# Mutating a nanobody against bacterial thioredoxin

Our target was bacterial thioredoxin, a small protein that reduces disulfide bonds. The site was a patch of short helices and neighboring loops, mixing polar and hydrophobic side chains.

Target sequence: MEVNESNFKEFTGEKDRLVVLDFWAEWCGPCRMLAPVLEEIGTEYPEVAFGKVNVDEEAGLAQMFGIVSIPTLVFMKNGKIIKKSVGYLDADGLRAVLDGLI

Starting nanobody: EVQLQASGGGLVQPGGSLRLSCAASGITVSKYYMSWYRQAPGKQREVVATILKLGTTLYQDSVEGRFTISRDMAKNTVYLQMNSLKPEDTAVYFCNALGSYRGRGQYWGQGTQVTVSS

Numbering runs sequentially along each chain, without an antibody scheme. All structures and effects here were computed, by evaluating predicted interfaces, and none was measured.

At the outset, the binder's CDR2 lay against target E5 and K9, its CDR1 and framework met target Q63, and its CDR3 reached target W27. Each mutant was built on, and compared with, the best design so far, the incumbent. Mutations always refer to the binder.

## 1. L52I/L98Y

L52, in CDR2, packed against target E5, G60 and L61; L98, in CDR3, against target A59 and Q63. The pair was predicted to be strongly deleterious. No reliable pose emerged, so branching at 52 and bulk at 98 both remained suspects.

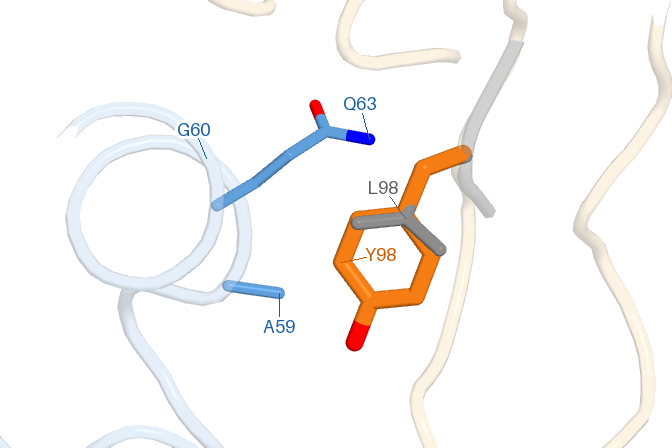
L98Y, laid onto the earlier pose near target A59 and Q63, with the old side chain gray, the new orange and target residues blue. Dashes in these pictures mark polar contacts in a single prediction; the text follows the consensus of the predictions, so the two can differ.

## 2. L98H/R102F

L98 rested on target A59 and Q63, and CDR3's R102 on target W27. The predicted effect was negative. H98 kept only Q63, while F102 settled on target V55, A62, I67 and V68. Binder Y33 and S35 lost hydrogen bonds and Y101 left W27, perhaps outweighing the new packing.

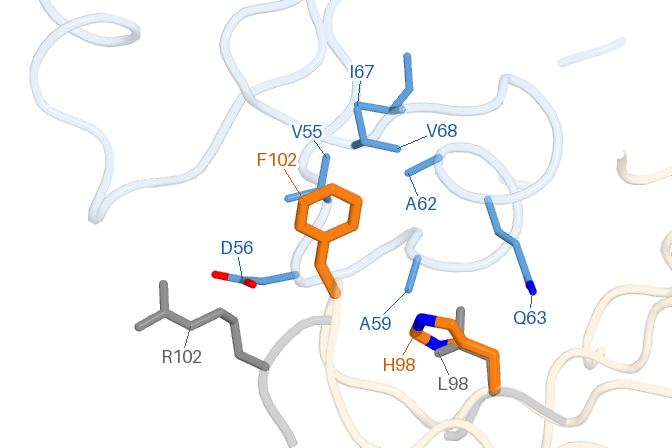
L98H/R102F near target Q63, V55 and I67, with the old binder laid onto the new pose.

## 3. S35A/T56F

S35, in CDR1, hydrogen-bonded to target Q63. T56, in CDR2, bonded to target E5 through backbone and side chain, and touched target K9. The calculation strongly disfavored this mutant. A35 hardly reached Q63, F56 merely packed on target E5 and S6, and binder G55 lost its E5 bond. Removing both hydroxyls probably undermined the polar anchoring.

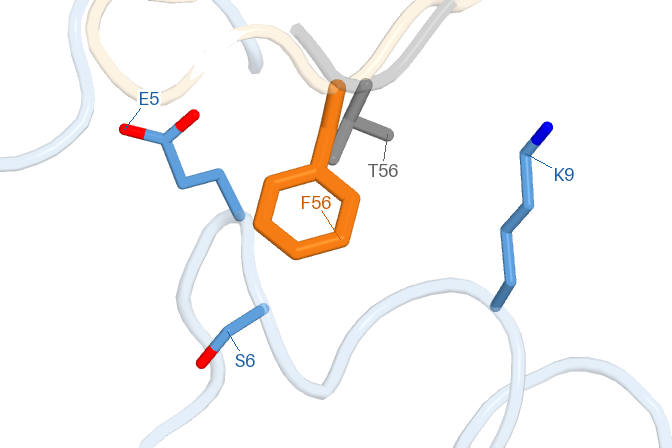
T56F beside target E5, S6 and K9.

## 4. T50V/T56M

T50, in CDR2, only grazed target G60, Q63 and M64, while T56 gripped target E5. This pair was predicted to be neutral. V50 packed on M64; M56 kept the backbone bond and packed on target E5, F8 and K9. Added packing may have offset the missing hydroxyl bond.

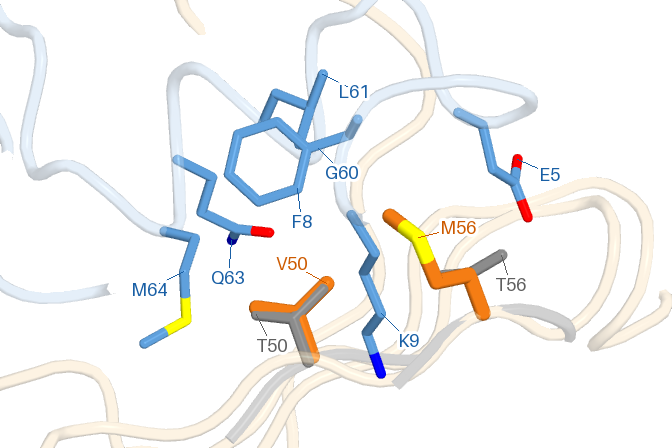
T50V/T56M among target E5, F8, K9 and M64.

## 5. T56N/L58T

T56 held target E5, and nearby L58 covered target F8 and M64. The predicted effect was strongly negative, and the pose became uncertain. Small, polar threonine plausibly covered that hydrophobic patch poorly, though T56N could also have been responsible.

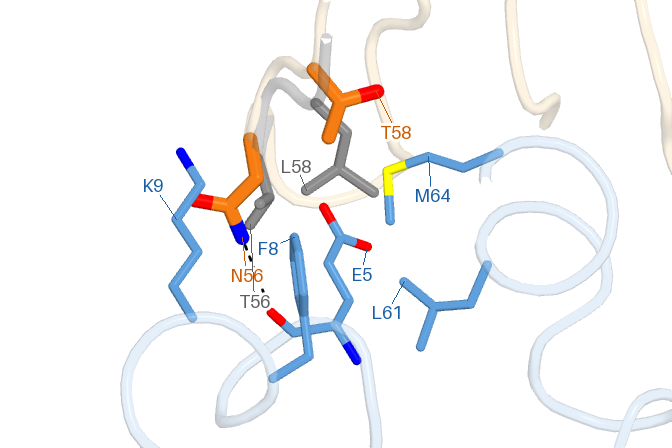
T56N/L58T near target E5, F8 and M64.

## 6. Y33A/Y101F

CDR1's Y33 bonded to the backbone of target E57 and packed on A59 and G60; CDR3's Y101 touched target W27 and V55. The calculation registered little change. A33 just brushed G60, while F101 packed on target V55, A62, I67 and I70. Either Y33 was dispensable or F101 compensated.

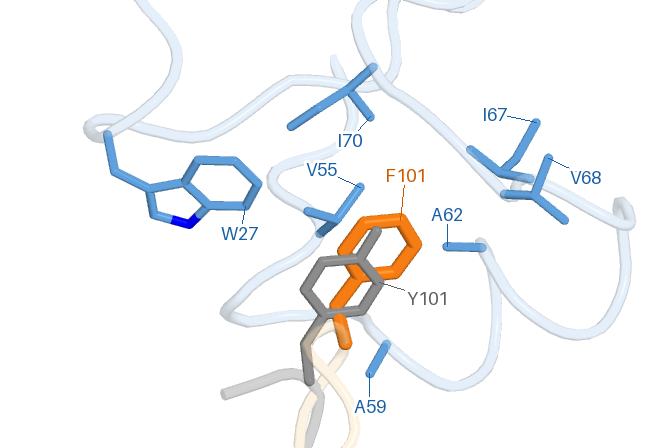
Y101F near target W27, V55, A62, I67 and I70.

## 7. Y33I/T56N

Y33 lay over target A59 and G60, and T56 bonded to target E5. The combination was predicted to be highly deleterious, with no dependable pose. Having appeared in both this mutant and mutant 5, T56N came under suspicion, but it was never tested alone.

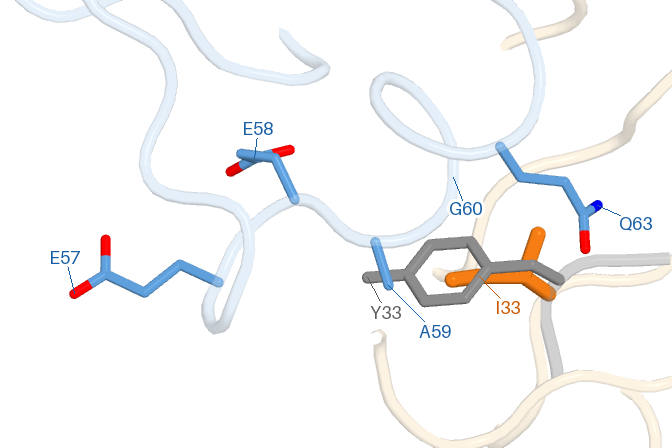
Y33I near target E57, A59 and G60.

## 8. L54G/T57I

In CDR2, L54 packed on and made a backbone bond to target E5, while T57's backbone bonded to target K9. The calculation heavily disfavored the pair and could not place it with confidence. Glycine's flexibility may have loosened a loop whose backbone needed precise positioning.

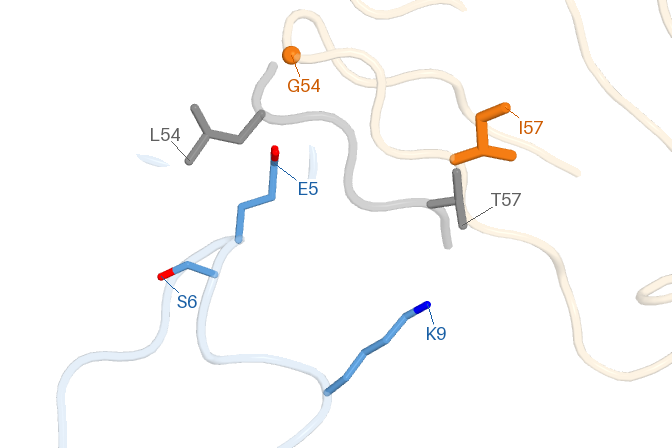
L54G/T57I beside target E5, S6 and K9.

## 9. T50M/Y101F

T50 scarcely reached target G60, Q63 and M64, and Y101 touched target W27 and V55. The predicted effect was positive, and this became the incumbent. M50 packed on the residues threonine had grazed, while F101 added target A62 and I67. Both plausibly filled hydrophobic space, though their shares could not be separated.

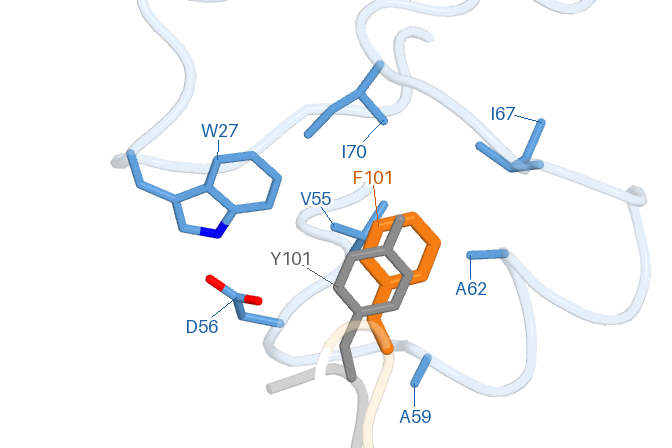
Y101F near target W27, V55, A62 and I67.

## 10. K53L/L98N

CDR2's K53 made a backbone bond to target E5, and L98 packed on target A59 and Q63. The calculation favored this mutant, so both mutations were carried forward. L53 preserved the backbone bond, and N98 gained a hydrogen bond to Q63. That pairing of amides was a plausible reason, although K53L may have contributed.

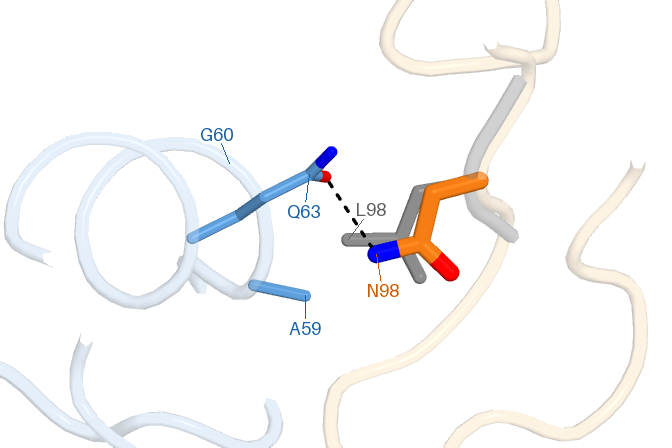
L98N beside target A59, G60 and Q63.

## 11. L52T/S100D

L52 sat against target E5, G60 and L61; CDR3's S100 skimmed target A59. These mutations were predicted to be strongly deleterious. D100 remained peripheral. T52 bonded to E5 but left G60 and L61, and binder residues 53–55 lost their backbone bonds to E5, despite a new salt bridge between binder E64 and target K9. Leucine had probably braced the loop.

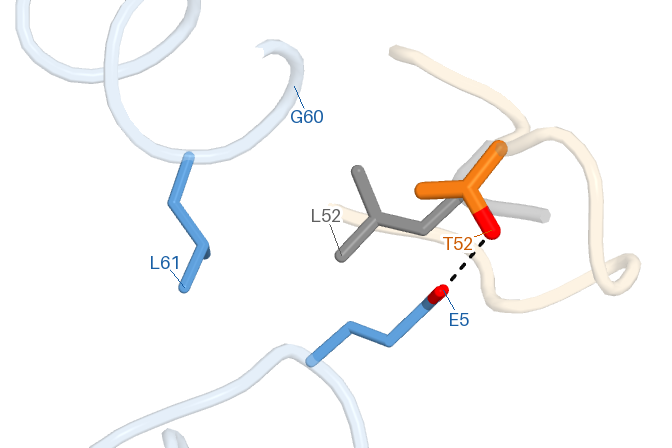
L52T near target E5, G60 and L61.

## 12. Y33W/R102Y

Y33 now only packed on target A59 and G60, and R102 on target W27. The predicted effect was neutral. W33 extended to target E58 and Y102 bonded to target D56, but both Y102 and binder F101 were off W27. Gains and losses apparently balanced.

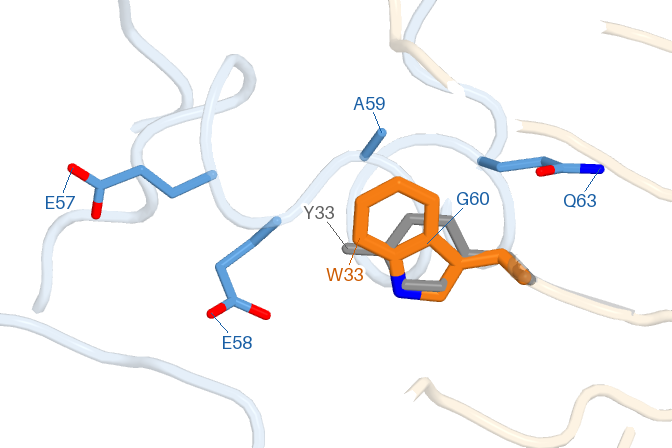
Y33W near target E58, A59 and G60.

## 13. L58M/N98D

L58 covered target F8 and M64, and N98 bonded to target Q63. The mutant was sharply disfavored by the calculation and lacked a trustworthy pose. Aspartate added negative charge near an acidic target loop and could not donate a hydrogen bond; methionine may also have fitted less well.

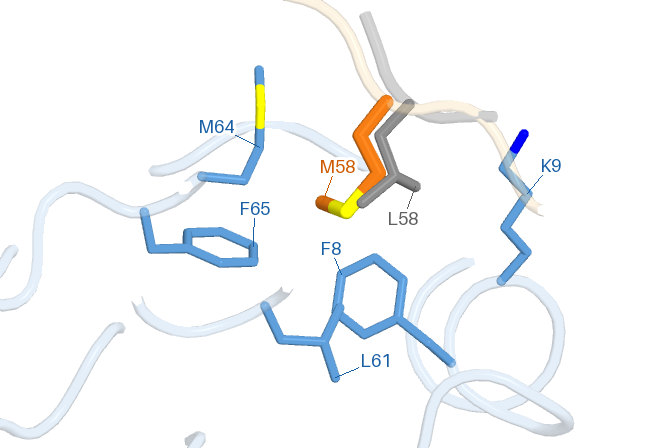
L58M near target F8, L61 and M64.

## 14. K31R/L54V

CDR1's K31 had no persistent contact, while L54 bonded to and packed on target E5. The pair was predicted to be deleterious. R31 stayed unengaged and V54 kept leucine's contacts, but binder G55 and T56 lost backbone bonds to E5, with T56 bonding to E5's backbone instead. Valine's branching may have distorted the loop.

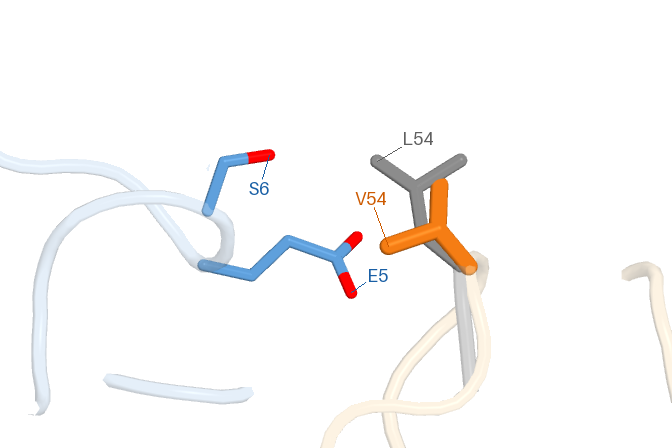
L54V beside target E5 and S6.

## 15. S35Y/T57E

S35 bonded to target Q63, and T57's backbone to target K9. The predicted effect was markedly negative, leaving no credible pose. Tyrosine may have been too large for serine's place, but T57E could not be excluded.

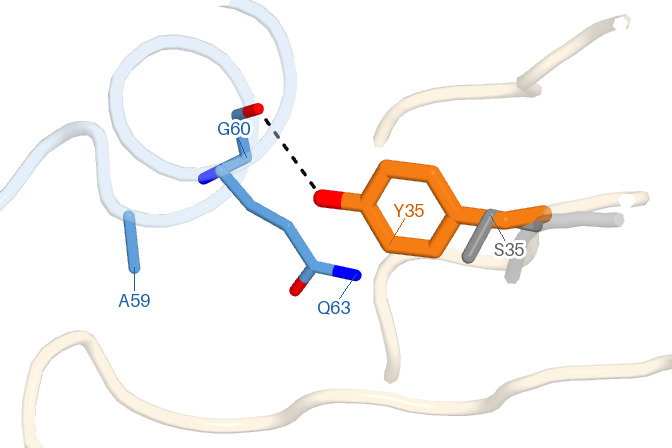
S35Y near target A59, G60 and Q63.

## 16. N98S/F101Y

N98 bonded to target Q63, and F101 packed on target W27, V55, A62 and I67. This mutant was predicted to be neutral. S98 retained a Q63 bond, Y101 kept the packing and bonded to I67's backbone, and binder R102 moved from W27 to target V68. Similar chemistry seemed to serve at both positions.

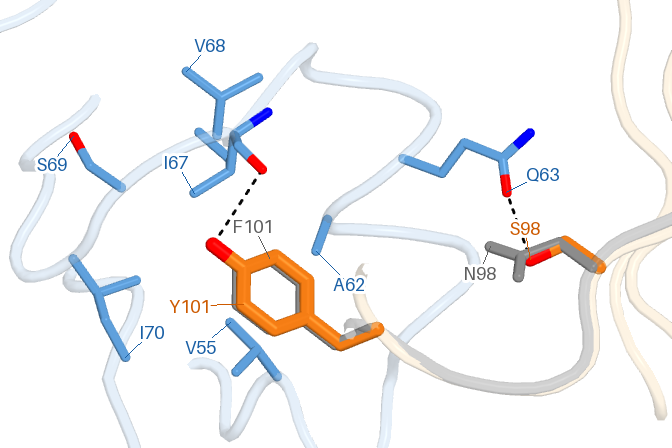
N98S/F101Y near target Q63, I67 and V68.

## 17. M50T/N98L

M50 packed on target G60, Q63 and M64, and N98 bonded to Q63. The calculation disfavored this double reversion. T50 barely met M64, L98 packed without bonding, and binder F101 lost target W27, V55 and A62, although binder Q106 gained a Q63 bond. Together, M50 and N98 appeared to support the wider interface.

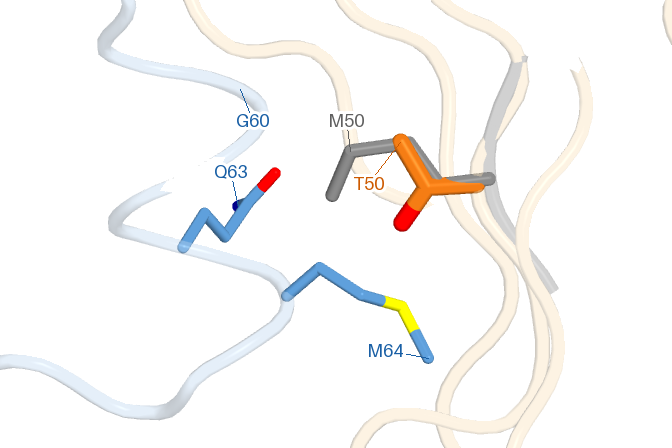
M50T near target G60, Q63 and M64.

## 18. L53E/F101Y

L53's backbone bonded to target E5, and F101 occupied the patch around target V55. The predicted effect was strongly negative. Binder E53 nearly lost contact with target E5, and Y101 packed only on target A59. Since mutant 16 had tolerated Y101, repulsion between the glutamates was the likelier cause.

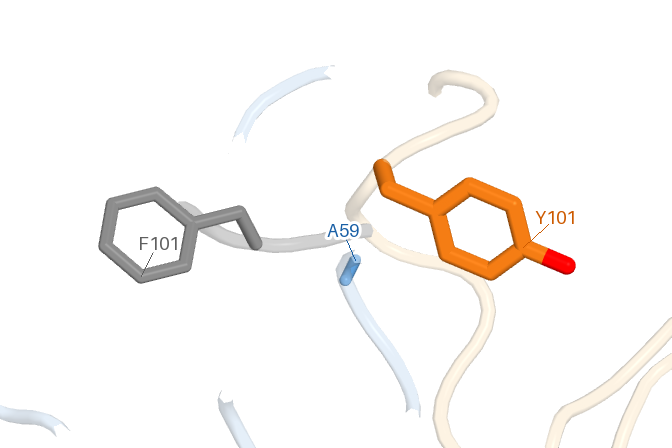
F101Y near target A59, with the old binder laid onto the new pose.

## 19. G99R/Q106R

In CDR3, G99 had no stable contact and Q106 grazed target Q63. The pair was predicted to be beneficial and became the incumbent. R99 only brushed target A59, and R106 Q63, so contacts did not explain the gain. Long-range attraction to the acidic target was one possibility.

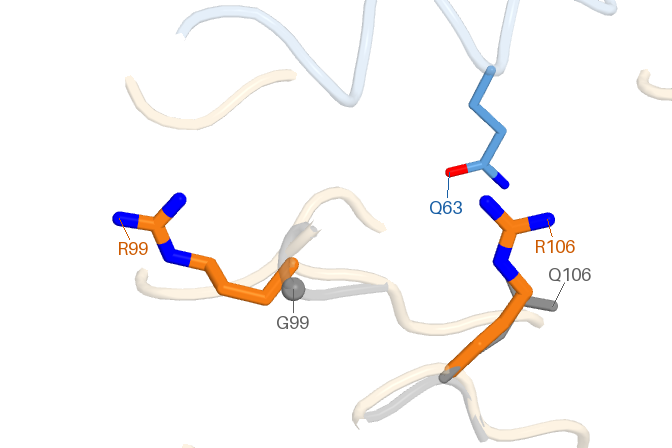
G99R/Q106R near target Q63.

## What the predictions favor

The best design carried T50M/K53L/L98N/G99R/Y101F/Q106R. The calculation favored it by a wide margin over the start and gave a confident interface, though real binding remained untested.

Final nanobody: EVQLQASGGGLVQPGGSLRLSCAASGITVSKYYMSWYRQAPGKQREVVAMILLLGTTLYQDSVEGRFTISRDMAKNTVYLQMNSLKPEDTAVYFCNANRSFRGRGRYWGQGTQVTVSS

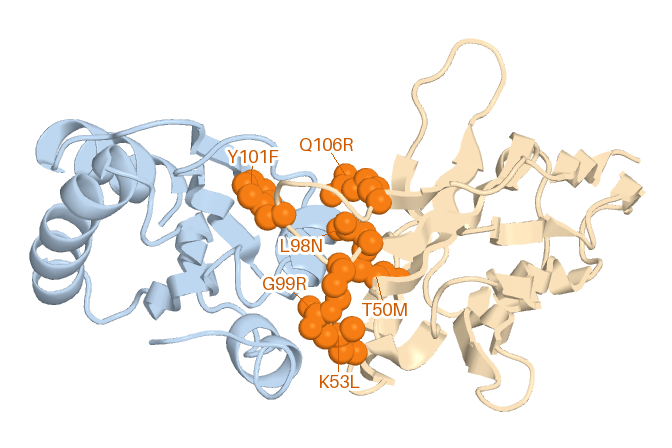
The final complex, with the target pale blue, the binder pale orange and the changed side chains as orange spheres.

The predictions favored a CDR2 backbone, from 53 to 57, held against target E5 and K9. They favored leucines at 52 and 54, and threonine at 56, with methionine tolerated. Around target F8 and M64, they favored hydrophobic cover from binder V47, M50 and L58.

Target Q63 was best served by hydrogen-bonding partners: binder S35, Y37, N96 and asparagine or serine at 98. The patch of target W27, V55, A62 and I67 suited an aromatic ring at 101. Arginines at 99 and 106 were favored together, while 33 and 102 allowed some variation.

Since mutations came in pairs, the warnings were tentative. The predictions argued against acidic residues at 53 or 98, β-branched replacements at 52, 54 or 58, glycine at 54, asparagine or phenylalanine at 56, rings at 98, and replacing S35 or T57.